A binder for an exposed helix has to make use of a few small hydrocarbon patches set among charged side chains that water already solvates well. That is the problem posed by the N-terminal helix of the putative catalytic core domain of a MazG NTP pyrophosphohydrolase from Pseudomonadota, approached here with a nanobody. Every structure and outcome below is a model's prediction about the interface, and none comes from an experiment.

The target sequence is: MTDPKFIELIEAATKEAEKAMLKFPQPNYVLLKIAEEAGEVVKEGVHCSEGRGDYKNLKTEITQVIAMLYRLHQEGDQTIGLEPIKNF

The starting nanobody is: EVQLVESGGGLVQAGGSLRLSCAASGFTSDYYTMYWYRQAPGKEREWVAAILSRGLTVYADSVKGRFTISRDNSKNTVYLQMNSLKPEDTAVYYCNVRLLDDDNEFDDYWGQGTQVTVSS

The predicted pose of the binder on its target:
Amino acid sequence: MTDPKFIELIEAATKEAEKAMLKFPQPNYVLLKIAEEAGEVVKEGVHCSEGRGDYKNLKTEITQVIAMLYRLHQEGDQTIGLEPIKNF
Amino acid sequence: EVQLVESGGGLVQAGGSLRLSCAASGFTSDYYTMYWYRQAPGKEREWVAAILSRGLTVYADSVKGRFTISRDNSKNTVYLQMNSLKPEDTAVYYCNVRLLDDDNEFDDYWGQGTQVTVSS
């Protein structure tokens, strides 16, 4: 059963991905950005587990990871010749 | 000012169909999700279906295969086609829109509801 809260996260990620595609058109190192955003999720998650983080910030970083995965799906990564995943 | 107006409710016999409408106005965001919820007497409000800004549709298990959510963007109207209705579908049906703002926070708006009654 799909959680309505997860639906909201997908909407936010879609917005962030479309903003990134306009602001930073290809070629762009999308694959490396996925790794960077995943690192931010880990960093903020550790901060929250230690009582010194902000769950809103963690949600923001999660949104950014999903946004970059969405972007990889839609456009691929032209810096390494990776085709849009949606074509398959 | 955001306004949501549901219509199309009524009394129907089991096995019948109804089409609910939710007319939305007063917002200009491209990033919003439209929801249908329902609430039977003495029960908590439950999610029924959603349609995302880019057209993805999602359904609760209890209505999957019987209900279809759709949207007419030219009219800012969302529909819920309800087929093969059962007495347990009897509830007040609410339209809900969640608008995404610039800070990725959702503003939450509800209609007043429309009654659906399914007789056996």

Numbering is sequential along each chain and follows no antibody scheme. Each variant is built on and compared with the template, the best design so far, and its swaps are kept only if it is superior. Swaps are always in the nanobody, and target residues are identified as such.

## Variant 1: positions 33 and 104

Thr33 to Tyr is paired with Asn104 to Tyr. Thr33 rests against target Ile7, while Asn104 touches target Ala12 and hydrogen-bonds to target Lys15 and Glu16. The pair is predicted to destabilize the complex, and no reliable binding mode emerges. Crowding or lost hydrogen bonds could be responsible, but the two swaps cannot be separated.

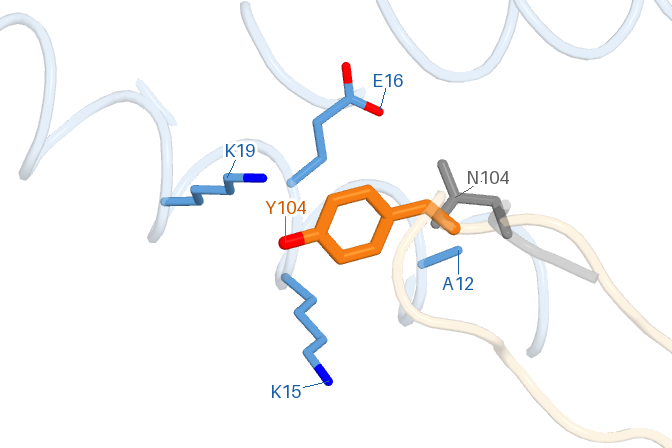
Asn104 to Tyr near target Ala12, Lys15, Glu16 and Lys19, with the old side chain gray, the new one orange and target residues blue. Only one of the repeated predictions is pictured each time, with dashes for its possible hydrogen bonds; a bond that most other predictions lack is treated as absent in the text.

## Variant 2: position 98

Arg98 to Asn replaces a CDR3 residue that lies against target Glu8 and forms a salt bridge with it, although the like-charged target Lys5 is close. Computed binding falls sharply, and the nanobody's placement becomes uncertain. Short, neutral asparagine cannot keep the salt bridge, which apparently outweighs any repulsion from the lysine.

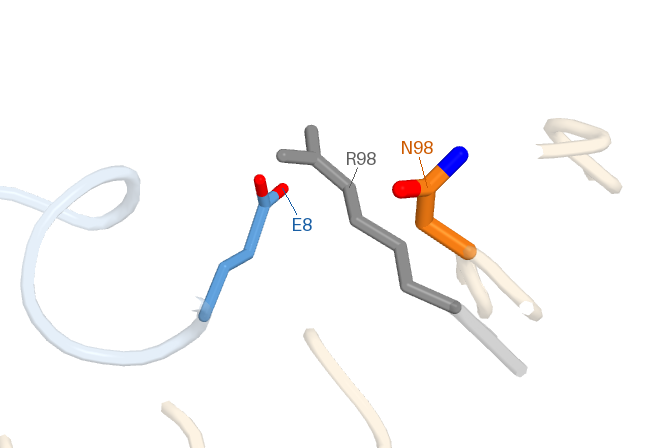
Arg98 to Asn beside target Glu8, with the variant overlaid on the template's pose.

## Variant 3: positions 54 and 103

Arg54 to Leu and Asp103 to Leu remove two charges. The arginine pairs with target Glu18, whereas the aspartate only grazes target Lys15. This variant is far inferior by the score and has no dependable docked structure. The missing salt bridge is a plausible cause, though the second leucine may contribute.

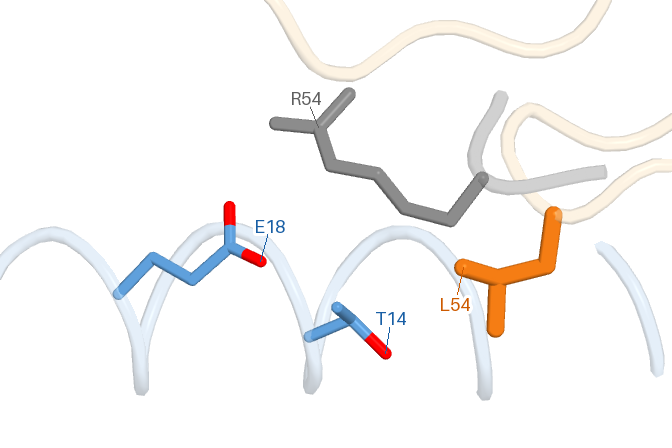
Arg54 to Leu near target Thr14 and Glu18.

## Variant 4: positions 53 and 58

Ser53 to Ile accompanies Val58 to Thr in CDR2. Ser53 hydrogen-bonds to target Glu11 through backbone and side chain, and Val58 contacts target Thr2 and Ile7. Together the swaps are expected to hurt, and the model cannot settle on an orientation. One removes a hydroxyl from a polar contact and the other adds one to a largely nonpolar contact, so either could be at fault.

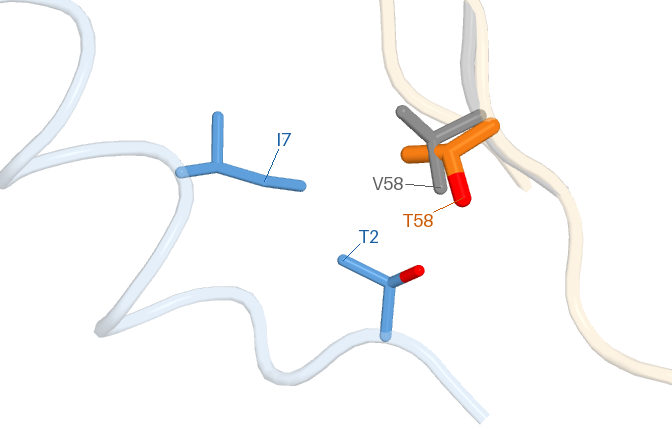
Val58 to Thr near target Thr2 and Ile7, superimposed on the template's pose.

## Variant 5: positions 101 and 106

Asp101 to Glu and Phe106 to Trp enlarge two CDR3 residues. Asp101 makes a backbone hydrogen bond with target Lys15, and Phe106 lies across target Glu8 and Glu11. Computed binding goes down, leaving the new contacts unresolved. Both swaps preserve chemical class, which suggests sensitivity to size at one position or both.

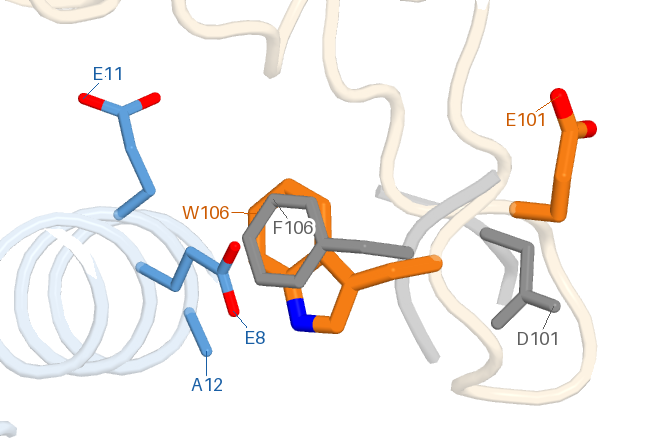
Phe106 to Trp and Asp101 to Glu, laid onto the template's pose, with target Glu8, Glu11 and Ala12.

## Variant 6: position 101

Asp101 to Tyr alters, on its own, the residue whose backbone bonds to target Lys15. The swap is predicted to be severely damaging, and no trustworthy arrangement is found. A backbone bond could in principle survive, so the contacts do not explain this loss. Aspartate may shape the loop or complement the lysine's charge.

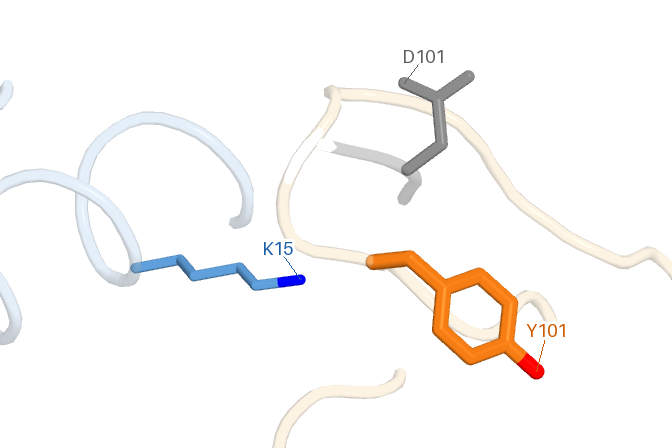
Asp101 to Tyr beside target Lys15.

## Variant 7: position 52

Leu52 to Trp changes a CDR2 side chain nestled among target Ile7, Ile10 and Glu11. It is predicted to destabilize the complex greatly, with the docking left in doubt. Leucine probably fills this hydrophobic spot already, leaving too little room for a rigid indole.

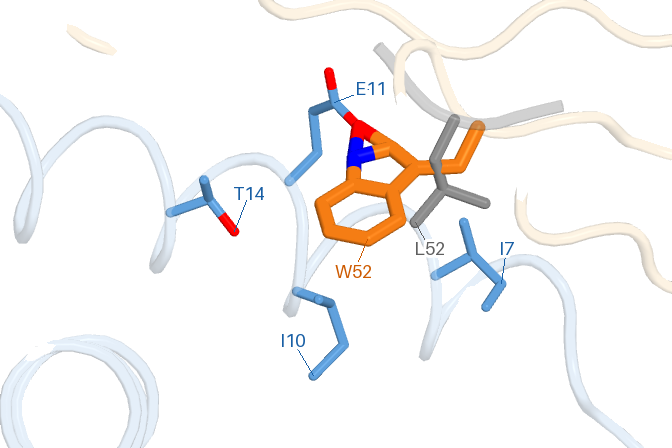
Leu52 to Trp among target Ile7, Ile10, Glu11 and Thr14.

## Variant 8: position 106

Phe106 to Arg puts a positive charge where the ring meets target Glu8 and Glu11. The result is inferior by the score, and its geometry is too uncertain to assign contacts. Despite the nearby acids, the position seems to favor a ring covering the glutamates' methylene groups over a flexible cation.

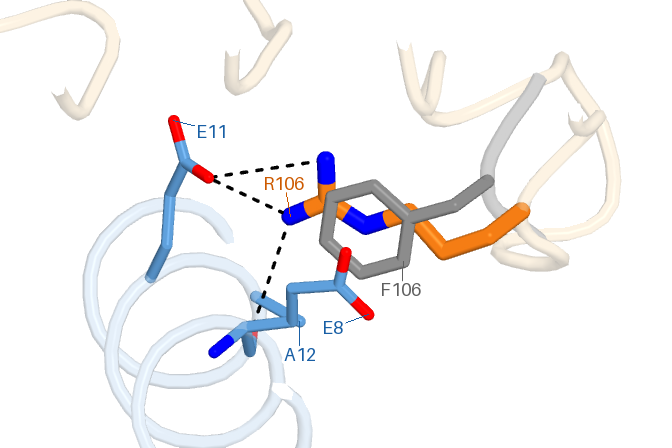
Phe106 to Arg near target Glu8, Glu11 and Ala12.

## Variant 9: position 104

Asn104 to Gly deletes the side chain that touches target Ala12 and bonds to target Lys15 and Glu16. This is expected to hurt, and the model offers no firm placement. Glycine loosens the loop and, like the tyrosine tried earlier, lacks an amide that can both donate and accept hydrogen bonds.

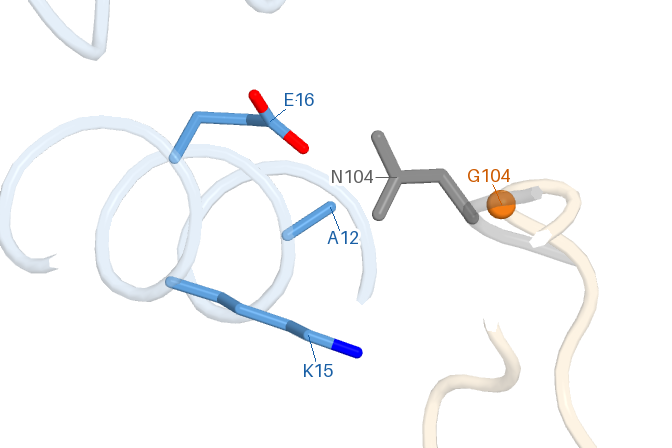
Asn104 to Gly near target Ala12, Lys15 and Glu16.

## Variant 10: position 31

Tyr31 to Trp exchanges a CDR1 ring that leans on target Thr14, Lys15 and Glu18 and hydrogen-bonds to the last. Computed binding goes up, and this variant becomes the template. Trp31 gives up the hydrogen bond but keeps all three packing partners and reaches target Glu11. Elsewhere, Trp47 gains contact with target Ile7, and Leu100 with target Glu11. Broader coverage of the helix likely repays the lost bond.

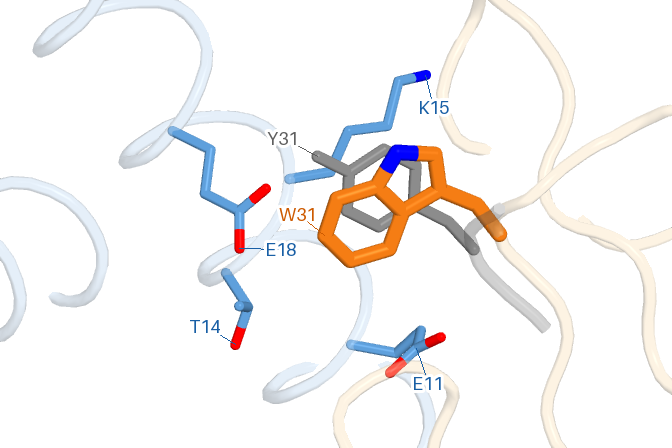
Tyr31 to Trp against target Glu11, Thr14, Lys15 and Glu18.

## Variant 11: position 31

Trp31 to His shrinks the ring spanning target Glu11, Thr14, Lys15 and Glu18. The prediction is of heavy damage, with no well-defined complex. Imidazole is smaller and more polar than either ring tried here before, and presumably covers too little of the helix.

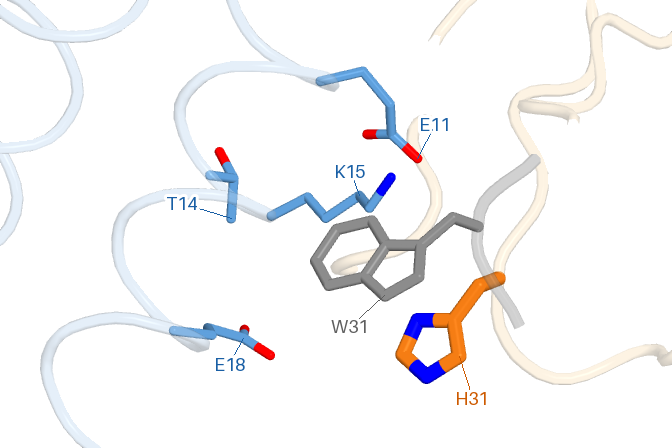
Trp31 to His, overlaid on the template's pose, with target Glu11, Thr14, Lys15 and Glu18.

## Variant 12: positions 35 and 58

Tyr35 to Leu comes with Val58 to Phe. In the template, Tyr35 contacts target Pro4 and Ile7, and Val58 contacts target Thr2 and Ile7. The combination is predicted to stabilize the complex, and both swaps are carried forward. Leu35 only brushes target Pro4, while Phe58 keeps valine's partners with a larger surface. Packing around target Ile7 may be better distributed, but neither swap can be credited alone.

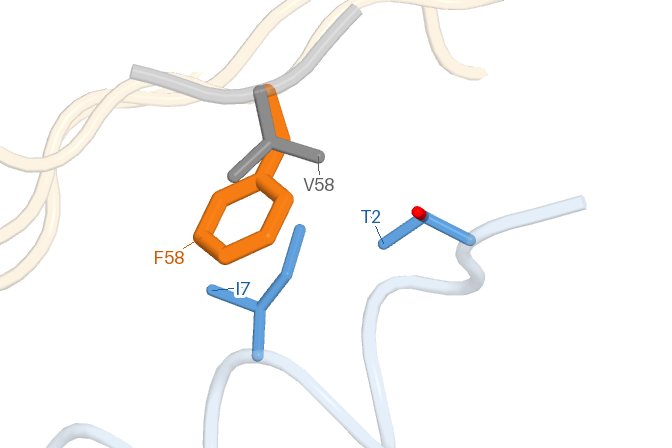
Val58 to Phe beside target Thr2 and Ile7.

## Variant 13: position 31

Trp31 to Tyr restores the original residue in place of the indole that lies over target Glu11, Thr14, Lys15 and Glu18. Computed binding drops, so tryptophan stays. Tyrosine recovers its hydrogen bond to target Glu18 but packs only against that residue and target Lys15, again suggesting that coverage matters more than the bond.

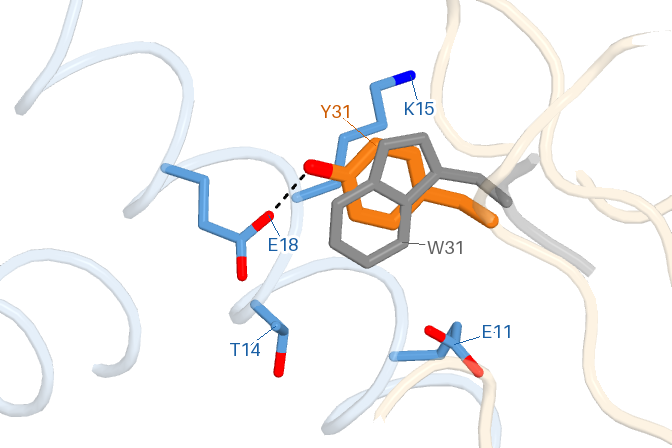
Trp31 to Tyr near target Glu11, Thr14, Lys15 and Glu18.

## Variant 14: position 54

Arg54 to Asn changes only the salt-bridge partner of target Glu18. The swap is predicted to be damaging. Asn54 touches target Thr14 instead, and Trp31 loses contact with target Glu11. Both neutral replacements tried here belong to inferior variants, consistent with a need for arginine's charge and reach.

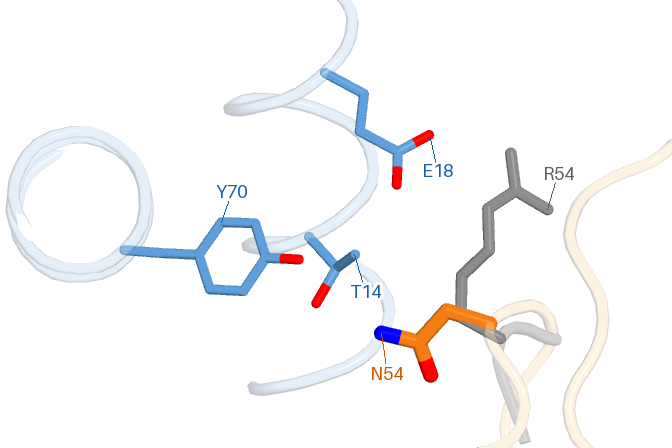
Arg54 to Asn with target Thr14, Glu18 and Tyr70.

## Variant 15: positions 53 and 58

Ser53 to Asp is combined with Phe58 to Leu. The serine hydrogen-bonds to target Glu11, and the phenylalanine covers target Thr2 and Ile7. Computed binding goes down steeply, and no credible orientation remains. Aspartate would face another carboxylate without serine's donor hydroxyl, and leucine offers less surface, but their shares in the loss are unknown.

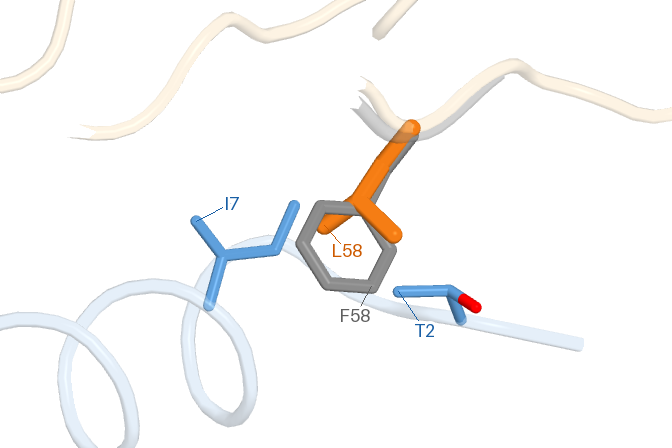
Phe58 to Leu near target Thr2 and Ile7, superimposed on the template's pose.

## Variant 16: position 108

Asp108 to Ser neutralizes a CDR3 residue with no persistent target contact. The swap is predicted to be advantageous and joins the template. Ser108 also stays clear of the target, although Leu35 now packs against target Pro4. Direct contacts offer little explanation, but less negative charge may suit a glutamate-rich helix, or the loop may settle differently.

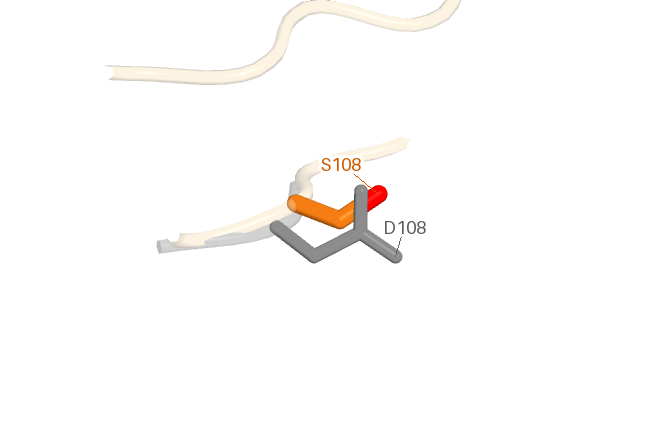
Asp108 to Ser, with no target residue close enough to be drawn.

## Variant 17: positions 29 and 57

Ser29 to Glu in CDR1 and Thr57 to Ile in CDR2 change two residues that make no lasting contact with the target. The variant is superior by the score, and both swaps are kept. Neither new side chain engages the target, and Leu35 loses its packing against target Pro4. The contacts do not account for the gain, which comes despite an added negative charge.

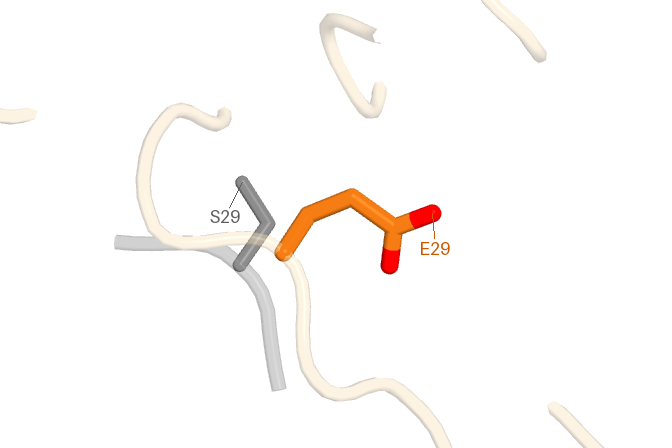
Ser29 to Glu, with no target residue within drawing range.

## The resulting design

Variant 17 is the best overall, far superior to the start by the score and with a confidently modelled interface. It carries Glu29, Trp31, Leu35, Ile57, Phe58 and Ser108.

Its sequence is: EVQLVESGGGLVQAGGSLRLSCAASGFTEDWYTMLWYRQAPGKEREWVAAILSRGLIFYADSVKGRFTISRDNSKNTVYLQMNSLKPEDTAVYYCNVRLLDDDNEFDSYWGQGTQVTVSS

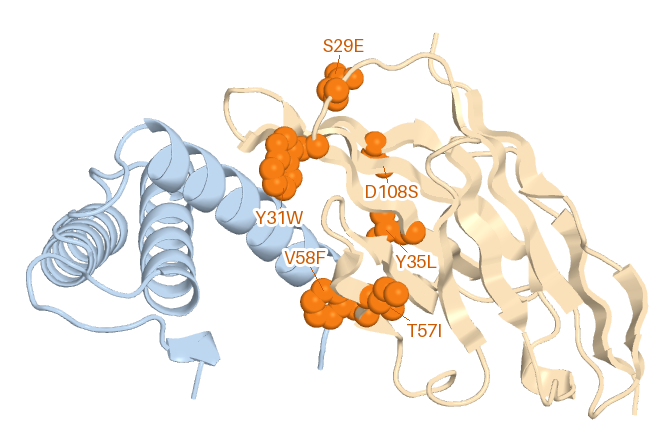
The whole final complex, with the target pale blue, the nanobody pale orange and side chains that differ from the start as orange spheres.

## What the target asks of a binder

The predictions favor hydrophobic cover around target Ile7, supplied by nanobody Trp47, Ala50, Leu52 and Phe58, with leucine preferred to tryptophan at position 52. Farther along, they favor a broad aromatic at position 31 over target Thr14, Lys15 and Glu18, where tryptophan outperforms tyrosine and histidine. Phe106 covers target Glu8 and Glu11, and Leu100 lies against target Glu11, Ala12 and Lys15.

Around this packing, the modelled interface relies on well-placed polar groups. Arg98 and Arg54 pair with target Glu8 and Glu18, and the small hydroxyl residues Ser53 and Thr33 bond to target Glu11. Asn104 bridges target Lys15 and Glu16, and Asp101 holds that lysine through its backbone. Glu105 also pairs with target Lys56, although no swap tests this contact.

The predictions disfavor neutralizing either arginine, shrinking the ring at position 31, adding bulk at 52 or 101, removing the amide at 104 and making 106 cationic. Replacing Ser53 also looks unfavorable, though the evidence comes only from paired swaps. Positions outside the contact surface can still raise computed binding, for reasons the structures leave open.